Mutations in a minibinder against a nuclear transport factor 2 family protein

The target is a nuclear transport factor 2 family protein from Kitasatospora.

Target sequence: MTDTKVFARLIDAVNRKDVDGAAGCYSRDVHYAEPGINCELHGRDQVHELYKSWMTDADLTARLDDTFSAGDRGAFVFTMTGTVVNEVAGMWNADAVGRTFSVAIAVIARLDADGLMSEAVYYWDVMTMLSQLGQIQGRPESGGEAA

Starting binder sequence: SIDELVDAFEEDADGFIKAMGAALGEEDLDDAFEFIEEIKEKALKRDPDSSLIDYDFSRLSNAVIIHYANR

No laboratory measurement is involved, and every structure and outcome described here is computed.

1. If the binder's alanine 63 is changed to glycine, the complex is predicted to form far less readily. Ala63, in helix 4, only grazes the target's Gly90, yet the mutant has no reliable docked position. Glycine makes helices more flexible, which may matter more than the small contact. The starting design remains the current lead.

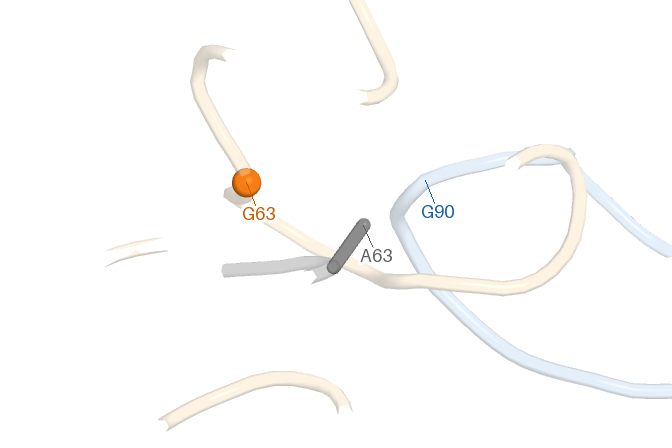
Alanine 63 to glycine near the target's Gly90, with the old side chain in gray, the new in orange and target residues in blue. The close-ups each come from a single predicted structure, whose polar contacts are dashed; the text goes by what most predictions agree on, which may be fewer bonds.

2. Taken together, arginine 59 to glutamate and alanine 63 to arginine appear to disfavor predicted binding strongly. In helix 4, Arg59 hydrogen-bonds to the backbone of the target's Ala89 and lies against Gly90 and Met91. Glutamate cannot donate that bond, and arginine may crowd Gly90 from position 63. No convincing complex emerges, and the two effects cannot be separated.

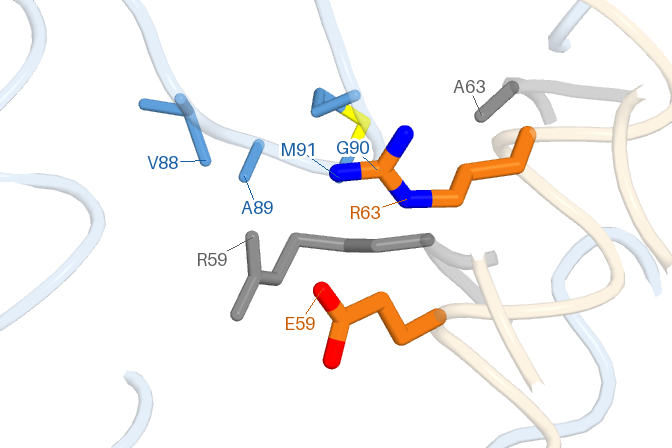
Arginine 59 to glutamate and alanine 63 to arginine, beside target residues Val88 to Met91.

3. For tyrosine 55 to valine with arginine 59 to glutamate, the computed outcome is strongly negative for binding. Tyr55, also in helix 4, rests on the target's Cys39, Leu50 and Trp54 and hydrogen-bonds to Trp54. Valine has neither the reach nor the hydroxyl, but Arg59 is removed too, so either mutation could explain the uncertain docking.

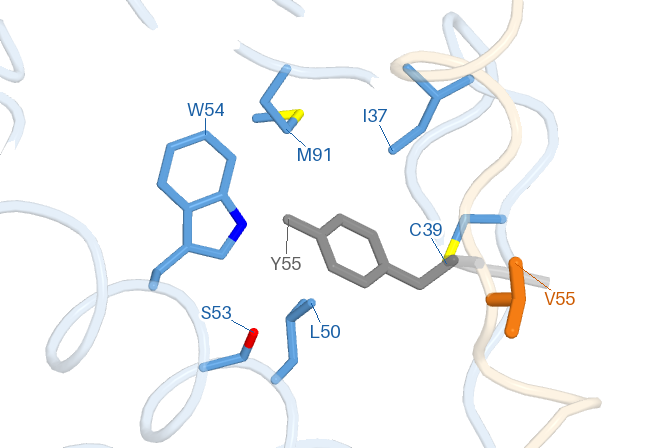
Tyrosine 55 to valine, overlaid on the earlier pose, with the target's Cys39, Leu50 and Trp54.

4. The glutamate 37 to lysine mutant is predicted to be sharply affinity-lowering. The binder's Glu37, in helix 3, has no persistent contact with the target, so contacts do not explain why the mutant lacks a dependable pose. The charge reversal may disturb the binder itself.

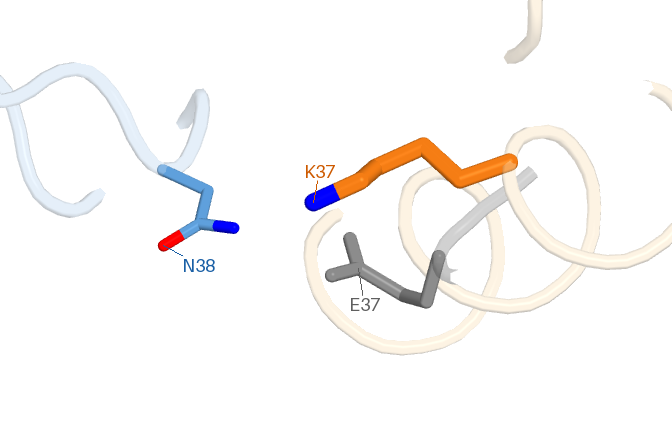
Glutamate 37 to lysine near the target's Asn38.

5. With tyrosine 55 to arginine and isoleucine 66 to methionine, the binder is expected to bind far more weakly than the current lead. The first puts a charge where a ring meets the target's Leu50 and Trp54; the second loosens a helix 4 side chain that rests on the target's Leu130. Either could leave the complex unresolved.

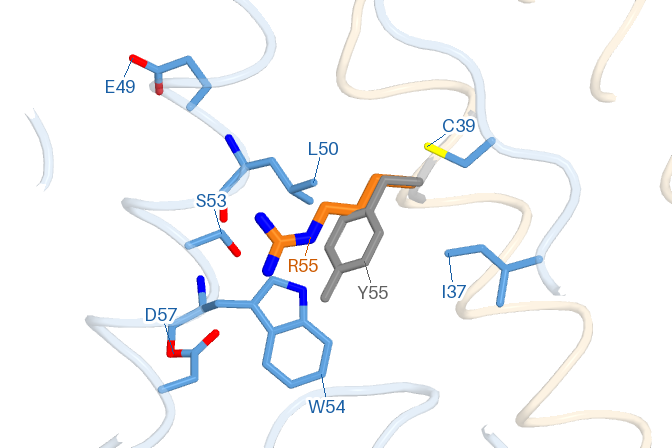
Tyrosine 55 to arginine, overlaid on the earlier pose, with the target's Cys39, Leu50 and Trp54.

6. If the binder undergoes glycine 21 to alanine and isoleucine 65 to leucine, the modelled complex forms much less readily. Gly21, in helix 2, makes no lasting target contact, while Ile65, in helix 4, leans on the target's Met127. The mutant cannot be placed with confidence, perhaps because of an added methyl group or altered branching.

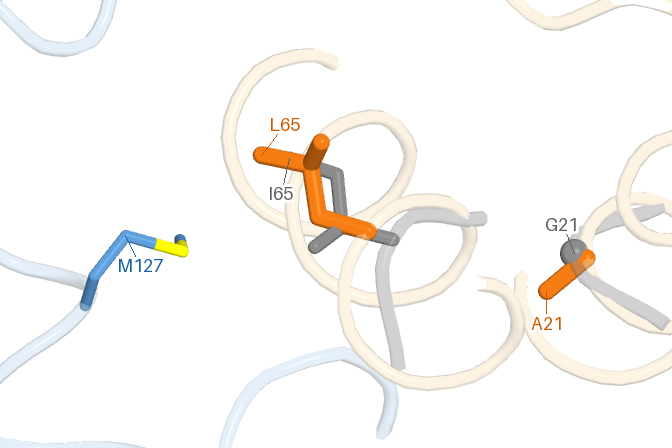
Isoleucine 65 to leucine and glycine 21 to alanine, overlaid on the earlier pose, with the target's Met127.

7. On its own, lysine 18 to arginine appears to disfavor computed binding heavily. Lys18, in helix 2, forms a salt bridge with the target's Glu87 and lies against Ala89. Arginine keeps the charge but yields no trustworthy pose, suggesting that side-chain shape also matters here.

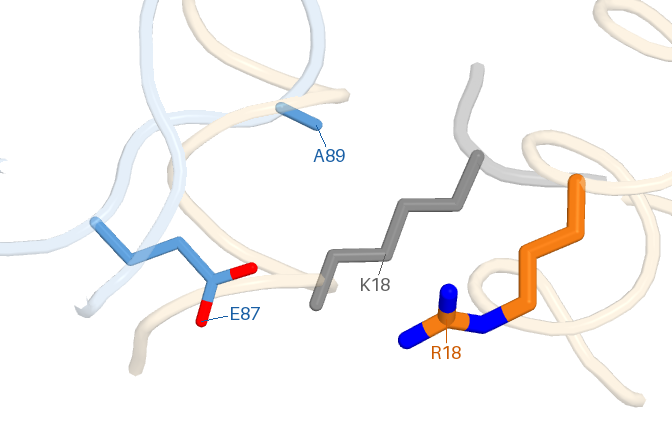
Lysine 18 to arginine, overlaid on the earlier pose, with the target's Glu87 and Ala89.

8. For leucine 52 to methionine, the computed outcome is essentially flat. Leu52, in the loop before helix 4, touches the target's Glu49 and Leu50, whereas methionine keeps only Glu49. The binder's Ser58 gains a backbone hydrogen bond from across the interface at the target's Asn38, which Ser61 also reaches, while Arg59 leaves the target's Met91. These changes seem to cancel, and the starting design stays the current lead.

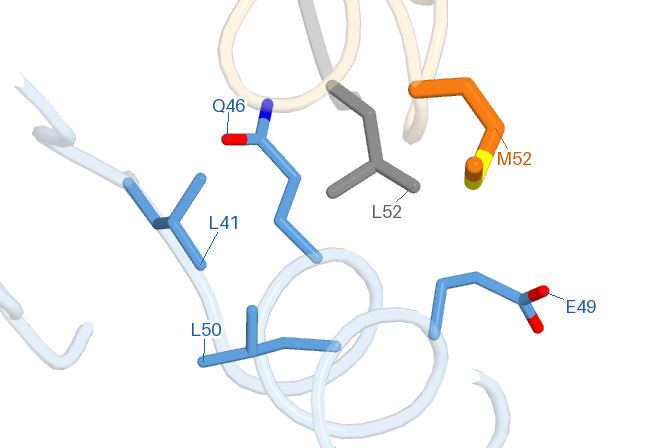
Leucine 52 to methionine among the target's Leu41, Gln46, Glu49 and Leu50.

9. The lysine 40 to arginine mutant is predicted to lower affinity severely. Lys40, in helix 3, hydrogen-bonds to the backbone of the target's Asn38. Arginine could also donate a bond, but no credible complex results, possibly because its broad tip fits less well.

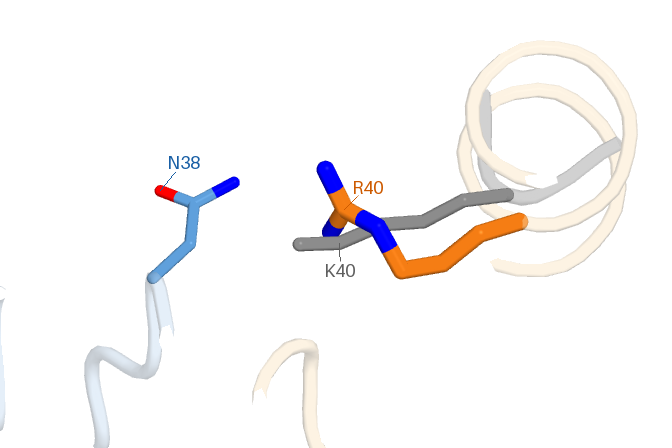
Lysine 40 to arginine, overlaid on the earlier pose, with the target's Asn38.

10. Carrying tyrosine 55 to tryptophan and arginine 59 to aspartate, the binder is predicted to bind much more weakly than the current lead. Tryptophan may be too large beside the target's Cys39 and Leu50, and aspartate cannot replace arginine's bond to the target's Ala89 backbone. Docking is again uncertain, and neither mutation is isolated.

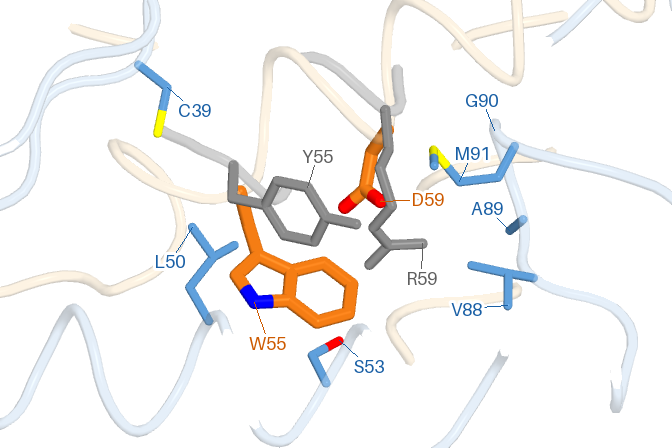
Tyrosine 55 to tryptophan and arginine 59 to aspartate, overlaid on the earlier pose, with the target's Cys39, Leu50, Ala89 and Met91.

11. If isoleucine 17 is changed to arginine, the complex is expected to form far less readily. Ile17, in helix 2, sits against the target's Ala89. A long, charged side chain probably suits this small nonpolar contact poorly, and the mutant has no well-defined pose.

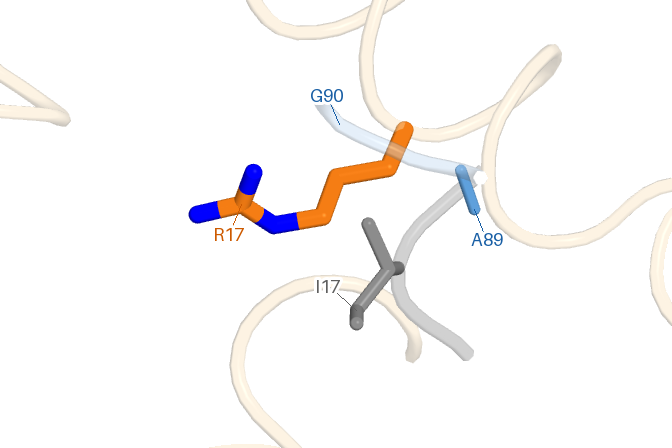
Isoleucine 17 to arginine, overlaid on the earlier pose, with the target's Ala89 and Gly90.

12. Taken alone, leucine 52 to valine appears to favor predicted binding. Like methionine, valine keeps the target's Glu49 and gives up Leu50; again the binder's Ser61 reaches the target's Asn38 and Arg59 leaves Met91. This time, however, the binder's Asp54 gains a hydrogen bond to the target's Gln46. The shorter, branched side chain may let the loop and the start of helix 4 settle better. This mutant becomes the current lead.

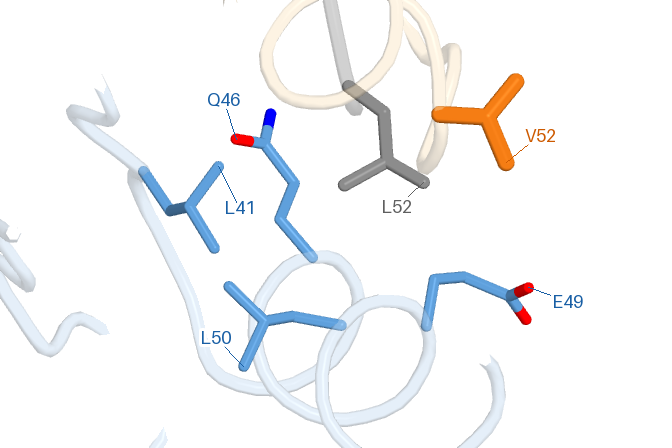
Leucine 52 to valine among the target's Leu41, Gln46, Glu49 and Leu50.

13. For serine 61 to glutamate with arginine 71 to glutamine, the computed outcome is strongly negative against the current lead. Ser61, in helix 4, touches the target's Asn38, while the terminal Arg71 has no regular partner on the target. Both mutations make an already acidic binder more negative, which might explain the lack of a reliable pose.

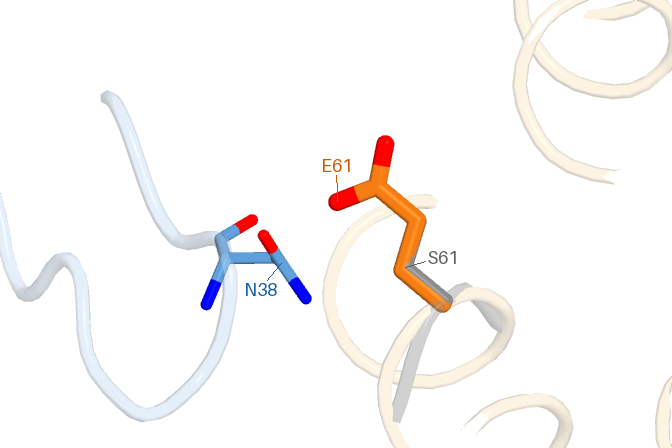
Serine 61 to glutamate, overlaid on the earlier pose, with the target's Asn38.

14. The asparagine 70 to phenylalanine mutant is modelled as strongly affinity-lowering. At the end of helix 4, Asn70 hydrogen-bonds to the backbone of the target's Gln135 and Gln137. A phenyl ring cannot make these bonds, which probably explains why the mutant finds no clear position.

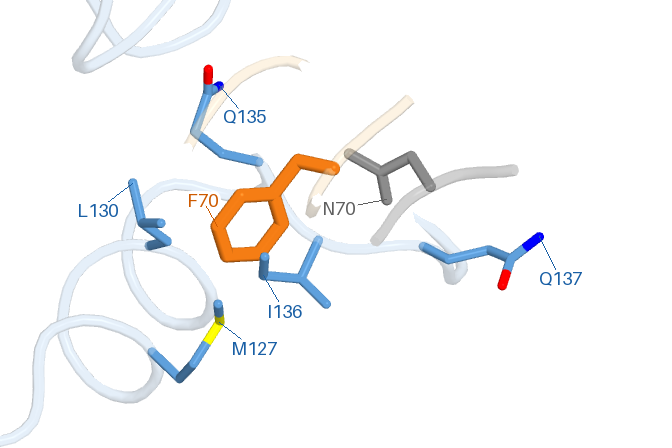
Asparagine 70 to phenylalanine, overlaid on the earlier pose, with the target's Gln135, Ile136 and Gln137.

15. With isoleucine 66 to methionine and asparagine 70 to leucine, the binder is expected to bind far more weakly than the current lead. Ile66 now contacts the target's Met91 as well as Leu130. Leucine, like phenylalanine, lacks the amide of Asn70, which could alone account for the doubtful docking, so methionine's part is unknown.

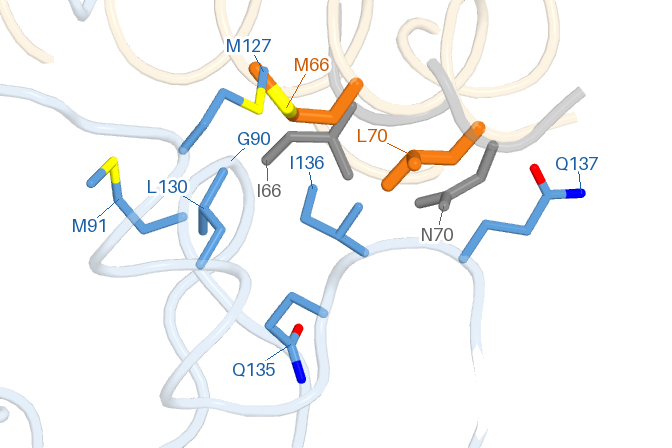
Isoleucine 66 to methionine and asparagine 70 to leucine, overlaid on the earlier pose, with the target's Met91, Leu130, Gln135 and Gln137.

16. If the binder undergoes serine 51 to asparagine and serine 58 to tyrosine, the complex is predicted to form much less readily. Ser51, in the loop, lies against the target's Asp45, whereas asparagine merely brushes Glu40, His42 and Gln46. Ser58, in helix 4, hydrogen-bonds to the target's Ile37 backbone and touches Cys39; tyrosine only leans on Ile37. The binder shifts, parting its Val52, Tyr55 and Ser61 from their respective links to the target's Glu49, Trp54 (the hydrogen bond) and Asn38. The ring's bulk is a plausible but unisolated cause.

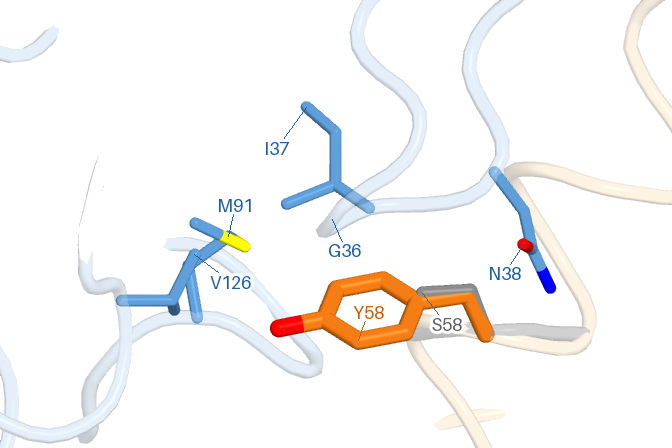
Serine 58 to tyrosine, with the old binder overlaid on the new pose, beside the target's Gly36, Ile37 and Asn38.

17. Taken together, serine 61 to tyrosine and asparagine 62 to valine appear to favor computed binding. Tyr61 keeps serine's contact with the target's Asn38 and adds Ile37. Asn62, its neighbor in helix 4, touches the target's Ile37 and hydrogen-bonds to its backbone; valine gives up the bond but contacts both Ile37 and Met91. Elsewhere, the binder's Glu37 hydrogen-bonds to the target's Asn38. The binder's Ser50 backbone bonds to the target's Gln46 and Ser51 touches it, while Asp54 loses its bond there. Better nonpolar coverage of the target's Ile37 may explain the gain, though neither mutation can take sole credit. Both join Val52 in the current lead.

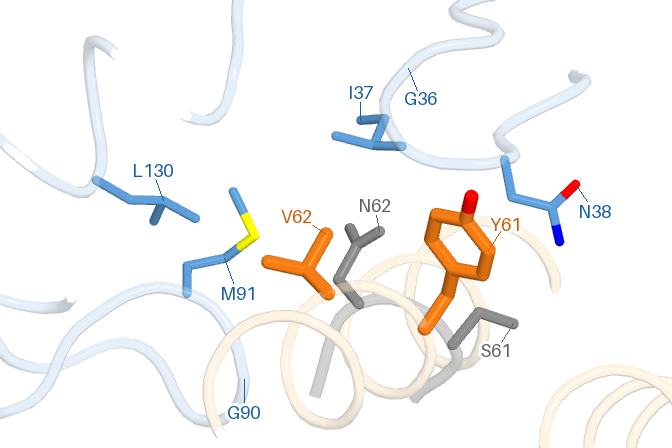
Asparagine 62 to valine and serine 61 to tyrosine, with the target's Ile37, Asn38 and Met91.

18. For aspartate 54 to asparagine, the computed outcome is positive for binding. Early in helix 4, Asp54 only skims the target's Glu40, Leu41 and Gln46, whereas asparagine hydrogen-bonds to the Glu40 backbone and to Gln46. The amide can both donate and accept bonds, and it removes a negative charge near an acidic residue, which probably helps. The binder's Ser51 regains the target's Asp45, while Tyr55 no longer packs against Trp54 but keeps its hydrogen bond. Asn54 is carried into the current lead.

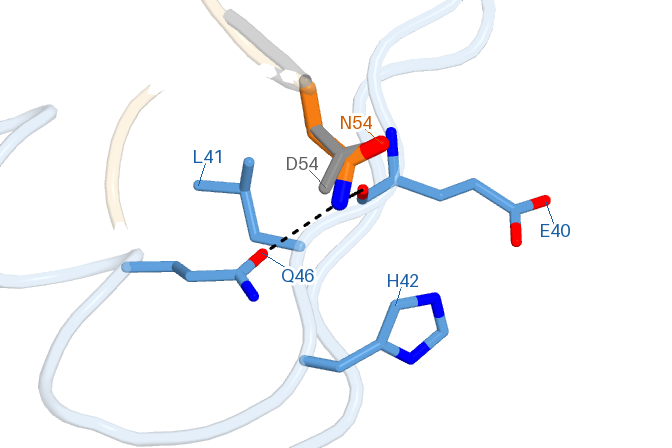
Aspartate 54 to asparagine beside the target's Glu40, Leu41, His42 and Gln46.

19. The serine 58 to proline mutant is predicted to lower affinity greatly. Proline touches the target's Ile37 and Cys39 but, like tyrosine, loses the hydrogen bond to the Ile37 backbone, and it may also distort helix 4. The binder's Lys40, Asn54 and Tyr55 gain interactions with the target's Asn38, Leu41 and Gln46, respectively. However, the binder's Ser51 and Val52 lose their contacts with the target's Asp45, Gln46 and Glu49. The mutation is not kept.

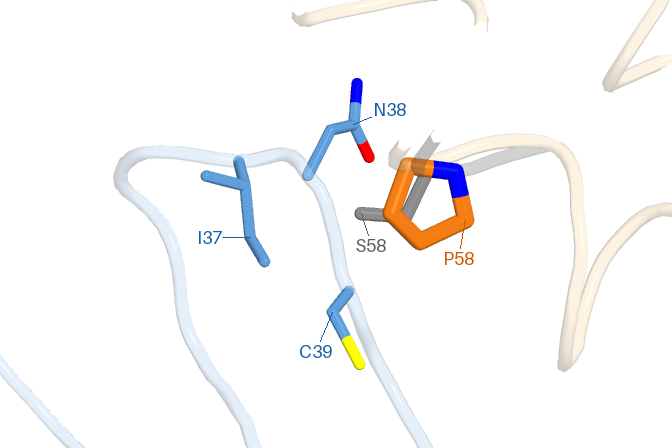
Serine 58 to proline beside the target's Ile37, Asn38 and Cys39.

The best design overall is mutant 18, which combines leucine 52 to valine, aspartate 54 to asparagine, serine 61 to tyrosine and asparagine 62 to valine. It is predicted to bind far better than the starting design, with a confidently modelled interface.

Final binder sequence: SIDELVDAFEEDADGFIKAMGAALGEEDLDDAFEFIEEIKEKALKRDPDSSVINYDFSRLYVAVIIHYANR

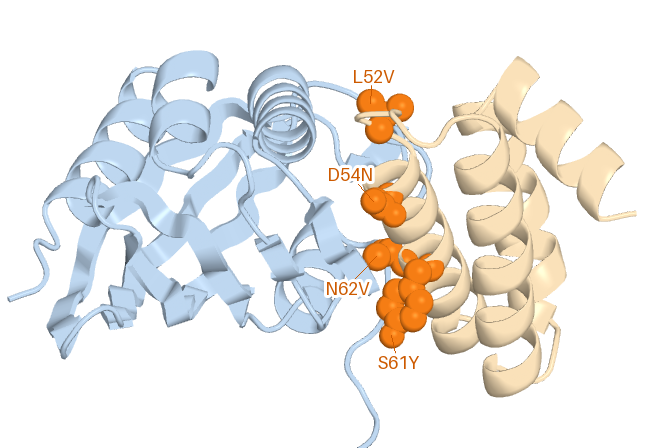
The whole final complex, with the target in pale blue, the binder in pale orange and side chains that differ from the start as orange spheres.

Against this target, the predictions favor a binder whose helix 4 alternates nonpolar contacts with hydrogen bonds to exposed backbone. The target's Ile37, Asn38 and Met91 suit an aromatic residue at binder position 61 paired with a small branched one at 62. Position 54 favors a neutral amide for the target's Glu40 and Gln46, position 58 a small hydroxyl for Ile37, and position 70 an amide for Gln135. In the preceding loop, valine is the preferred residue tried at 52.

The binder's Tyr55, Arg59, Ile65 and Ile66 also carry the interface, meeting the target's Leu50 and Trp54, Ala89 and Met91, Met127, and Leu130. Their replacements all fare poorly, though only in double mutants. From helix 2, the predictions favor nonpolar Ile17 against the target's Ala89 and Lys18 against Glu87.

They argue against proline, and probably bulk, at binder position 58, glycine at 63, nonpolar residues at 70, arginine at 17 and lysine at 37. Even the conservative exchange of lysine for arginine is best avoided at 18 and 40.